# Side-chain swaps in a minibinder for a DUF86 protein

The target is a DUF86 domain-containing protein from Caldicellulosiruptor.

Target sequence: MTLNIDYDKVFQKIEFIKGNLAKLNQLKKIELEDFLNDFRNTESCKYLLQTSIEAIIDICNHIIARNNLGKPSTHADAIRILVKNNIISQEIAAQLVKMVKFRNRIVHLYFEVDNLTLYDILQNNLSDFDKFIDEITGKLAQ

Starting binder sequence: DLEEVRREFDLFLDLLFPEDGRPPSPADEAAARALYRRLVRKFRAGEGARFFDSWAFLFLRRAARRFGEIDEAVERAVERTAR

The two are predicted to dock like this:
């Protein structure tokens, strides 16, 4: 399937995510004790994750709109539409749904995030963003 | 199976941590607690293992604290990856 997209808009958001990942990878290098002892580490980590996920959602919605793939009722629905149309794999979609659910909760006041688990995401799950970028750019090269 | 774990997790989240931020009703909280216990049991049994990652543990650990039902296997999984 050849995707109809505004390449400038999509790559601008991809570059935004990559810029955030560079900063998240800097935070990844901080040892756990030091990470937990400074609110600037945990707060910037949350913000960088949130805005990166928002950019993913924006890319998903852009692709759906430009290709008339439907009208998603939720962000998770948008991800399912992309899977149905073979734009992203089921494997990364499962990760993206959890990421979107995380973003949807942390934007509401007083959802407390466990900072130890936040550190785990920083150590183990940044590749989820890379996998999304790789799958989208792979589709765009077709 | 993996799809059943996904469905149970999604319902658990919607009941306990609604996206609009409203506190759950007592009935929704009770249903979420039952789903939480089922999810933790499946995690311990290795059922749907590929679903259970740090994104999932964020929510499970917050529920554990709320319910006073901390699970050692979940805690060890998080501690192991954090070290």
């Amino acid at each position: 399937m050849t995707l109809n997209i505004d390449y400038d808009k999509v790559f601008q958001k991809i570059e935004f995510i990559k810029g955030n990942l560079a900063k998240l990878n800097q935070l990844k290098k901080i040892e756990l004790e030091d990470f937990l002892n400074d609110f600037r580490n945990t707060e910037s980590c949350k913000y960088l994750l949130q805005t990166s996920i928002e950019a993913i959602i924006d890319i998903c919605n852009h692709i759906i709109a430009r290709n008339n793939l439907g009208k998603p009722s939720t962000h998770a629905d948008a991800i399912r539409i992309l899977v149905k149309n073979n734009i992203i794999s089921q494997e990364i979609a499962a990760q993206l749904v959890k990421m979107v659910k995380f973003r949807n909760r942390i934007v509401h006041l007083y959802f407390e995030v466990d900072n130890l688990t936040l550190y785990d995401i920083l150590q183990n799950n940044l590749s989820d963003f890379d996998k999304f970028i790789d799958e989208i750019t792979g589709k765009l090269a077709q | 199976d993996l799809e059943e774990v996904r469905r149970e997790f999604d319902l658990f989240l919607d009941l306990l941590f609604p996206e609009d931020g409203r506190p759950p009703s007592p009935a929704d909280e009770a249903a979420a607690r039952a789903l939480y216990r089922r999810l933790v049991r499946k995690f311990r049994a290795g059922e749907g293992a590929r679903f259970f990652d740090s994104w999932a543990f964020l929510f499970l650990r917050r529920a554990a604290r709320r319910f006073g039902e901390i699970d050692e296997a979940v805690e060890r999984a998080v501690e192991r990856t954090a070290r």

All structures and binding outcomes here are computer predictions, not measurements.

## Trial 1: Phe9 to Trp and Leu13 to Met

In the binder's first helix, Phe9 grazes target Lys98, while Leu13 rests on Lys101 and Arg105. What does swapping them for Trp and Met do to affinity?

Nothing meaningful; predicted affinity holds steady. Trp9 packs against Lys98, and Met13 keeps Lys101 and a backbone hydrogen bond to Arg105. Both remain nonpolar, which may suit the lysines' hydrocarbon stems. The parent sequence, meaning the best design so far, is still the starting one.

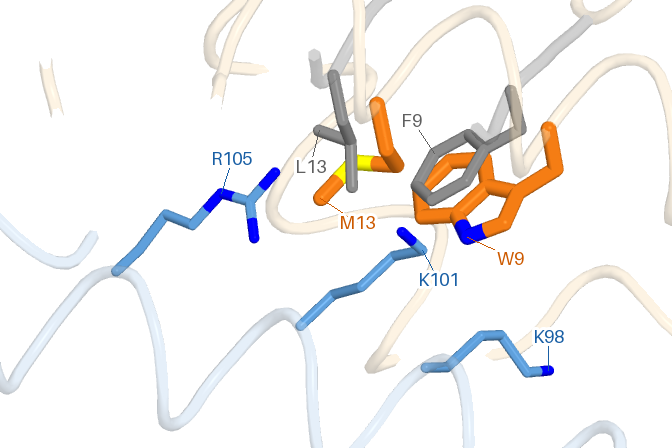
Phe9 to Trp and Leu13 to Met beside target Lys98, Lys101 and Arg105, with old side chains gray, new ones orange and target residues blue. Here and below, any dashes link polar atoms that lie close in one sampled model; only those that persist from model to model count as bonds in the text.

## Trial 2: Ala56 to Leu

Ala56, in the binder's third helix, only brushes target Lys98. Can you say what Leu here does to the interaction?

Nothing notable; the modelled interaction holds. Leu56 hardly reaches Lys98 either, so its extra bulk seems to find little use. The swap is not kept.

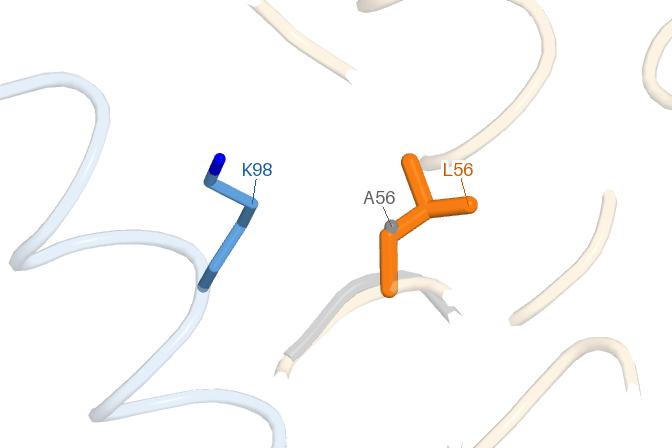
Ala56 to Leu beside target Lys98.

## Trial 3: Leu13 to Arg

Binder Leu13 lies against target Lys101 and Arg105. What's the binding outcome of swapping it for Arg?

A predicted reduction. Arg13 still packs on both, but places a positive charge beside two others. Repulsion is the likely cost, and Leu13 stays.

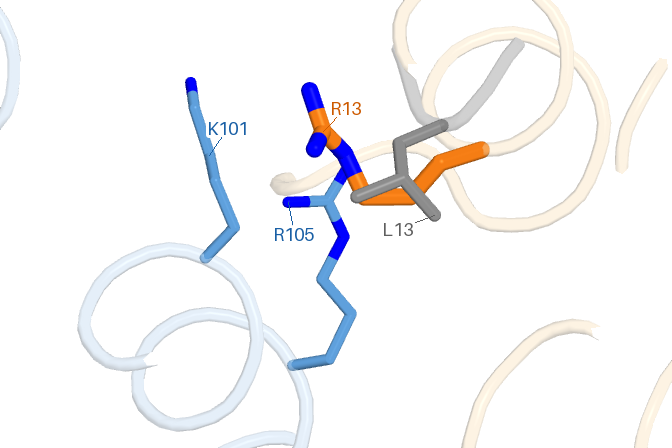
Leu13 to Arg beside target Lys101 and Arg105.

## Trial 4: Arg65 to Val

Arg65, in the binder's third helix, has no lasting contact with the target. If we swap it for Val, do we lose affinity?

No, predicted affinity is kept. Val65 makes no lasting contact either, suggesting that this position matters little to the interface. The parent sequence is unchanged.

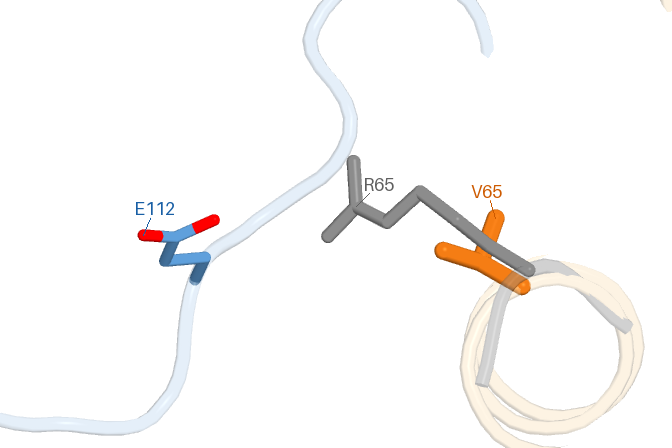
Arg65 to Val, with target Glu112.

## Trial 5: Leu13 to Asp and Trp55 to Met

Binder Leu13 touches target Lys101 and Arg105. Trp55, in the third helix, nestles among target Ile53, Lys98, Met99, Phe102, Ile121 and Asn125 and hydrogen-bonds to Asp128. What do Asp13 and Met55 together do to affinity?

They lower it in the prediction, and the binder shifts on the target. Asp13 forms a salt bridge with Arg105, but Met55 reaches only Lys98 and Ile121. Losing the broad ring and its hydrogen bond is a plausible cause, though Asp13 may share the blame. Neither is kept.

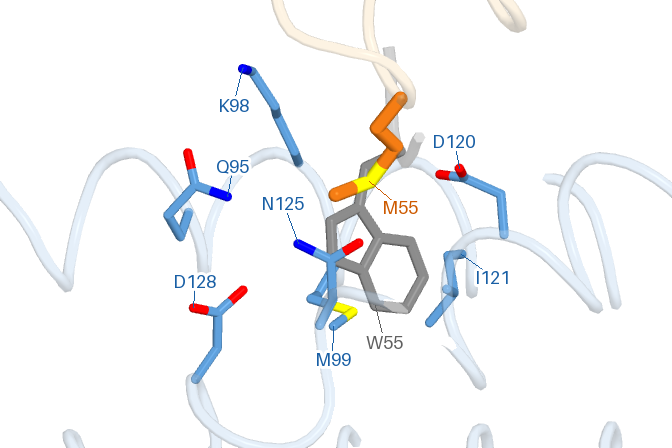
Trp55 to Met among target Gln95, Lys98, Met99, Asp120, Ile121, Asn125 and Asp128.

## Trial 6: Ser54 to Ala and Thr81 to Gln

Ser54, in the binder's third helix, sits against target Asp120 and Ile121, while Thr81, in the fourth, hydrogen-bonds to Asp120. What do Ala54 and Gln81 do to the interaction?

They tighten the modelled interaction. Ala54 keeps the same packing, and Gln81 rests on Asp120 and adds a backbone hydrogen bond with Asn124. Alanine may suit a close fit beside Ile121, and glutamine reaches farther than threonine, but their contributions cannot be separated. Both enter the parent sequence.

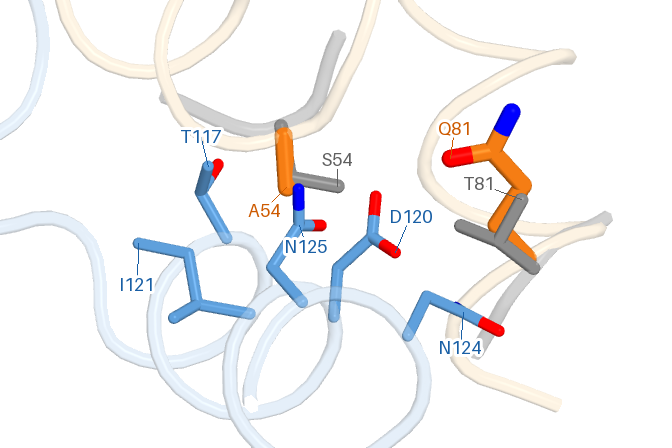
Ser54 to Ala and Thr81 to Gln near target Thr117, Asp120, Ile121, Asn124 and Asn125.

## Trial 7: Arg61 to Ala

From the binder's third helix, Arg61 makes a salt bridge with target Asp114 and a hydrogen bond to Thr117. What's the binding outcome of Ala here?

Predicted binding is reduced. Ala61 has no stable contact with the target, and losing both polar links probably explains the drop. Arg61 stays.

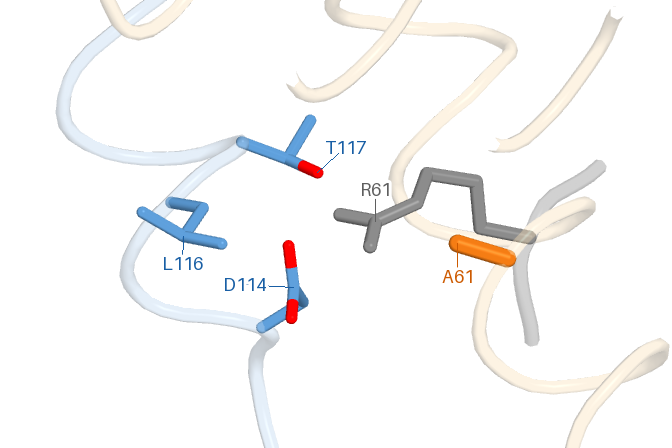
Arg61 to Ala near target Asp114, Leu116 and Thr117.

## Trial 8: Asp53 to Ser

Binder loop residue Asp53 hydrogen-bonds to target Gln95 and Asn125 and pairs with Lys98, but lies near the like charge of Asp128. If we swap it for Ser, do we lose affinity?

Yes, predicted affinity falls. Ser53 retains only the bond to Gln95. The salt bridge and second hydrogen bond appear to outweigh any repulsion from Asp128, and Asp53 remains.

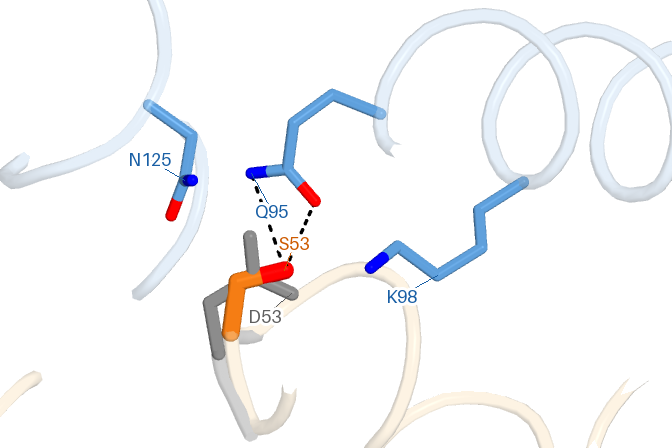
Asp53 to Ser near target Gln95, Lys98 and Asn125.

## Trial 9: Leu13 to Glu and Arg61 to Tyr

Binder Leu13 leans on target Lys101, and Arg61 bonds to Asp114 and Thr117. What do Glu13 and Tyr61 do to affinity?

They lower predicted affinity sharply. Glu13 gains a salt bridge to Arg105 while binder Glu19 loses its own, and Tyr61 merely rests against Asp114. Trial 7 suggests that removing Arg61 explains part of the loss, but neither swap is isolated here. Both are dropped.

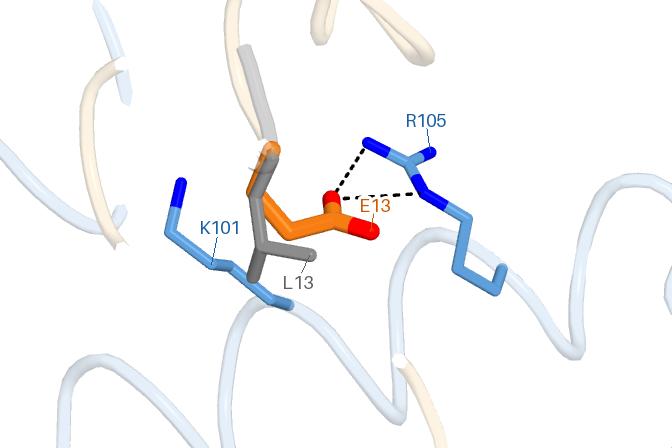
Leu13 to Glu beside target Lys101 and Arg105.

## Trial 10: Gly21 to Asp and Arg61 to Ala

Gly21, in a binder loop, just skims target His108, while Arg61 holds Asp114 and Thr117. Can you say what Asp21 and Ala61 do to the interaction?

They loosen it, according to the prediction. Asp21 pairs with Arg105 and touches His108, but Ala61 gives up both of the arginine's bonds. Since Ala61 is unfavorable alone, it could account for the decline. The pair is set aside.

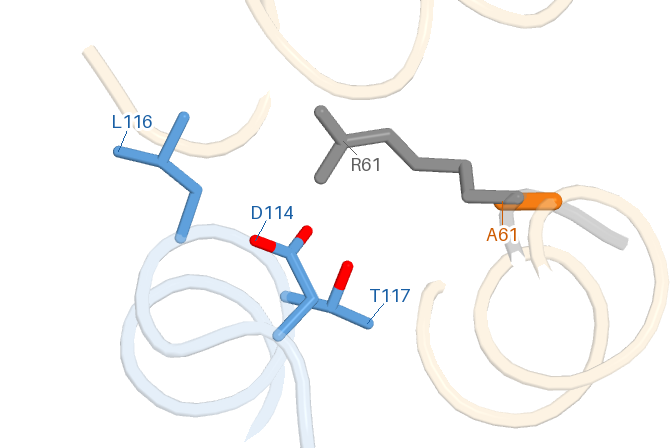
Arg61 to Ala, with target Asp114, Leu116 and Thr117.

## Trial 11: Gly21 to Asp

Binder Gly21 has only its faint contact with target His108. What's the binding outcome of Asp here with Arg61 left in place?

A predicted improvement. Asp21 packs against and hydrogen-bonds to His108, and forms a salt bridge with Arg105 as binder Glu19 loses one. A short acidic side chain seems well placed to serve both target residues, a benefit apparently masked by Ala61 in trial 10. Asp21 joins the parent sequence.

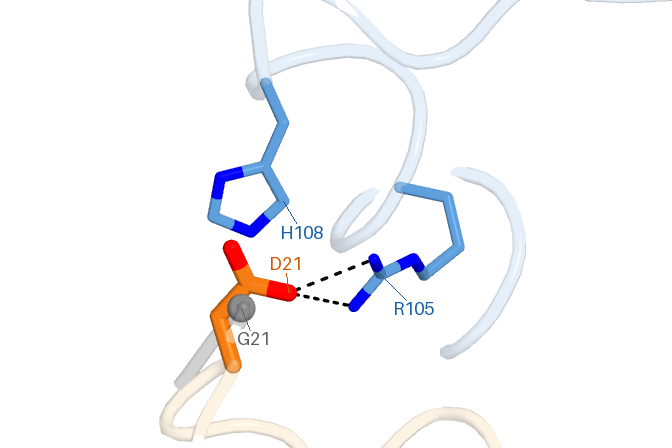
Gly21 to Asp beside target Arg105 and His108.

## Trial 12: Phe9 to Trp and Ala54 to Asn

Binder Phe9 now rests on target Lys98, and Ala54 on Asp120 and Ile121. If we swap in Trp9 and Asn54, do we lose affinity?

Yes, predicted affinity falls steeply. Trp9 still touches Lys98, and Asn54 adds hydrogen bonds to Asn125 and the Asp120 backbone, while binder Asp53 loses its bond to Asn125. Trp9 is tolerated in trial 1, so crowding by Asn54 is the likelier cause, though unproven. Neither is kept.

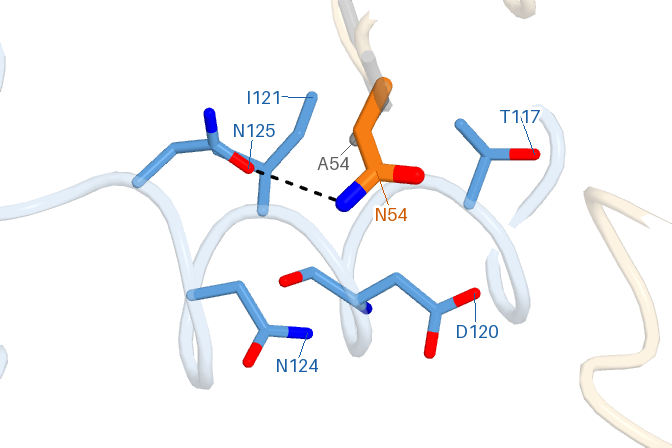
Ala54 to Asn among target Thr117, Asp120, Ile121, Asn124 and Asn125.

## Trial 13: Phe9 to Leu

The ring of binder Phe9 lies against target Lys98. What does swapping it for Leu do to affinity?

Very little; computed affinity stays level. Leu9 scarcely reaches Lys98, suggesting that neither this contact nor the ring is essential. With no gain, Phe9 stays.

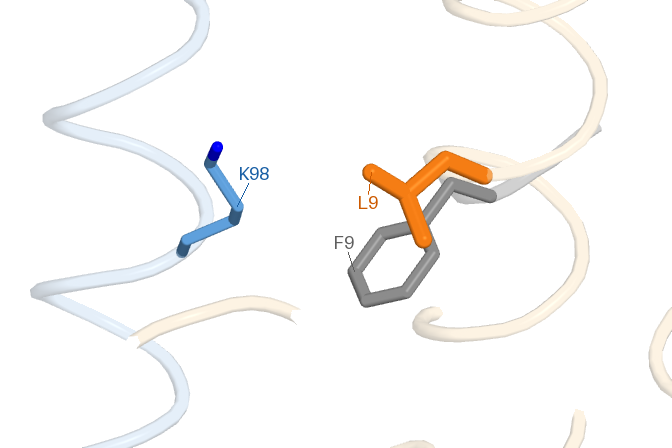
Phe9 to Leu beside target Lys98.

## Trial 14: Phe9 to Ile

Binder Phe9 again starts out against target Lys98. What does Ile here do to the interaction?

It greatly loosens the predicted interaction, and the binder cannot be placed reliably, so there are no contacts to explain why. Since Leu is tolerated, isoleucine's branching next to the backbone may disturb the first helix or its packing. The swap is discarded.

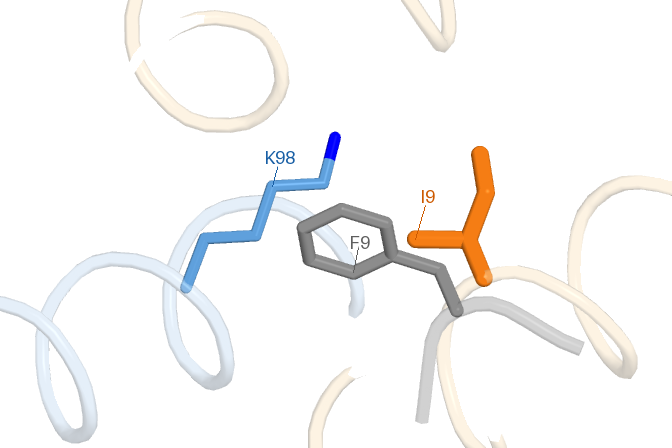
Phe9 to Ile, with target Lys98.

## Trial 15: Pro18 to Glu

Pro18, in a binder loop, lightly touches target Lys101 and Arg105. What's the binding outcome of Glu here?

A reduction in predicted binding. Glu18 only grazes Lys101 and forms no salt bridge. The contacts explain little, though proline's rigidity may help shape the loop. Pro18 is retained.

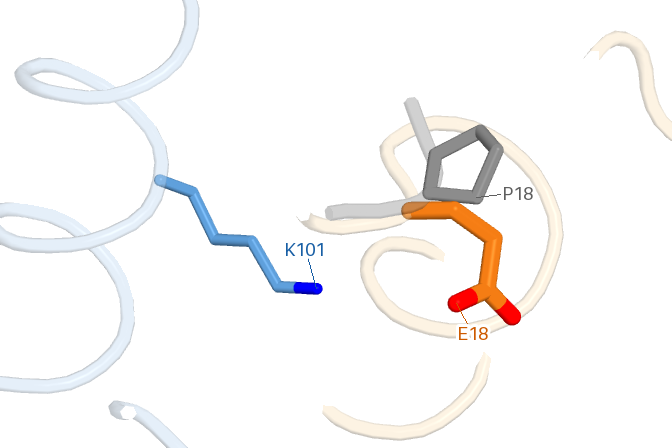
Pro18 to Glu near target Lys101.

## Trial 16: Leu58 to Phe

Leu58, in the binder's third helix, meets target Phe102, Phe111 and Thr117. If we swap it for Phe, do we lose affinity?

No, we are predicted to gain it. Phe58 keeps Phe102 and Thr117 and reaches Arg105 and Val113 in place of Phe111. The larger, flat ring probably fills this mostly nonpolar patch better, and it is carried into the parent sequence.

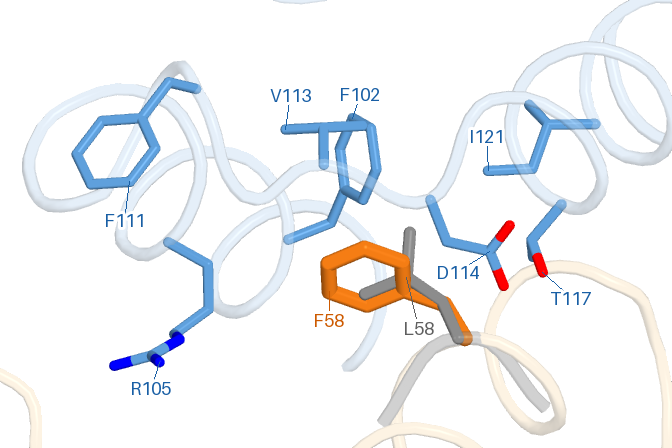
Leu58 to Phe among target Phe102, Arg105, Phe111, Val113, Asp114, Thr117 and Ile121.

## Trial 17: Asp10 to Leu

Asp10, in the binder's first helix, now makes only glancing contact with target Val97. What does Leu here do to affinity?

It raises predicted affinity. Leu10 settles against Ala94 and Val97, and nearby binder Leu13 gains contact with Lys98. This nonpolar stretch of target helix likely suits a hydrocarbon side chain better than a charged one. Leu10 becomes part of the parent sequence.

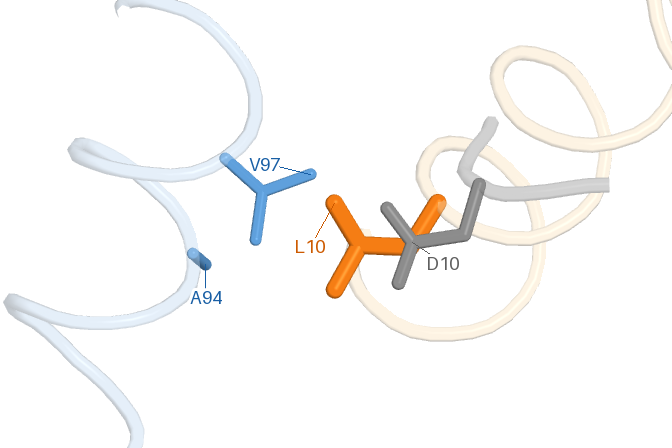
Asp10 to Leu beside target Ala94 and Val97.

## Trial 18: Ala54 to Arg

Binder Ala54 fits against target Asp120 and Ile121, with a backbone hydrogen bond to Asn125. Can you say what Arg here does to the interaction?

It loosens the modelled interaction. Arg54 adds a salt bridge to Asp120 and touches Asn124, but binder Arg61 loses its bonds to Asp114 and Thr117, and Asp21 its hydrogen bond to His108. As suspected for Asn54, a larger side chain may unsettle the surrounding fit. Ala54 stays.

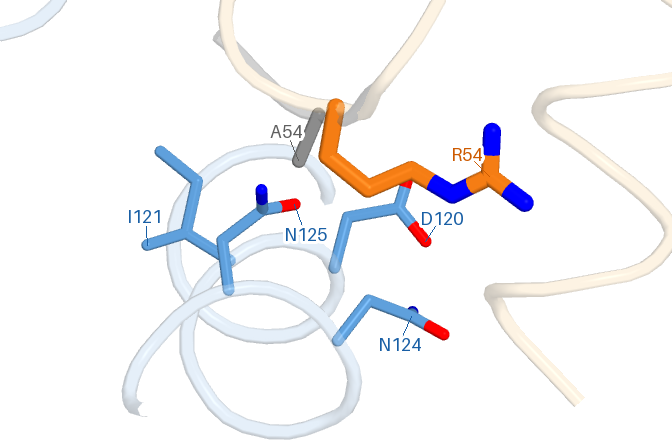
Ala54 to Arg near target Asp120, Ile121, Asn124 and Asn125.

## Trial 19: Phe59 to Met

Phe59, in the binder's third helix, spans target Lys101, Phe102 and Arg105. What's the binding outcome of Met here?

A large predicted reduction. Met59 touches only Lys101, and several polar links elsewhere disappear. A thin, flexible chain apparently cannot replace a ring that covers all three residues. Phe59 is kept.

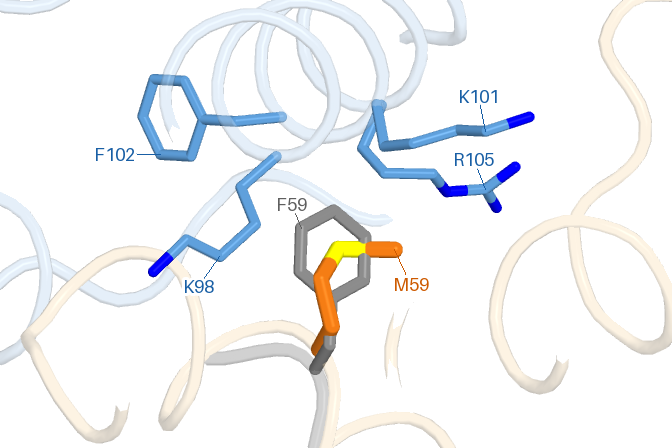
Phe59 to Met near target Lys98, Lys101, Phe102 and Arg105.

## Which design comes out ahead?

The best is the parent sequence from trial 17, carrying Asp10 to Leu, Gly21 to Asp, Ser54 to Ala, Leu58 to Phe and Thr81 to Gln. It is predicted to bind far better than the starting design, with a confidently modelled interface.

Final binder sequence: DLEEVRREFLLFLDLLFPEDDRPPSPADEAAARALYRRLVRKFRAGEGARFFDAWAFFFLRRAARRFGEIDEAVERAVERQAR

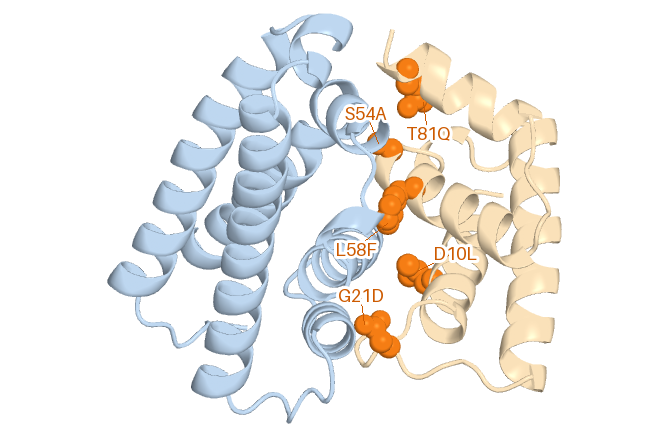
The final complex, with the target pale blue, the binder pale orange and side chains that differ from the start as orange spheres.

## What does this target want from a binder?

The predictions favor an aromatic core on the binder's third helix, with Phe58, Phe59 and probably Trp55 gathered around target Phe102. On the first helix they favor Leu10 against target Ala94 and Val97, and a nonpolar residue at 13 along the lysine stems.

Around that core, they favor charges with well-placed partners: binder Asp21 with target Arg105 and His108, Asp53 with Lys98, and Arg61 with Asp114 and Thr117. They also prefer Pro18 to Glu and favor a small Ala54 together with Gln81, while the swaps at binder positions 56 and 65 make little difference.

The predictions argue against trading the core rings for Met, removing Asp53 or Arg61, putting Arg at 13 or Ile at 9, and enlarging residue 54. A new salt bridge or hydrogen bond seems to help only when the surrounding fit survives.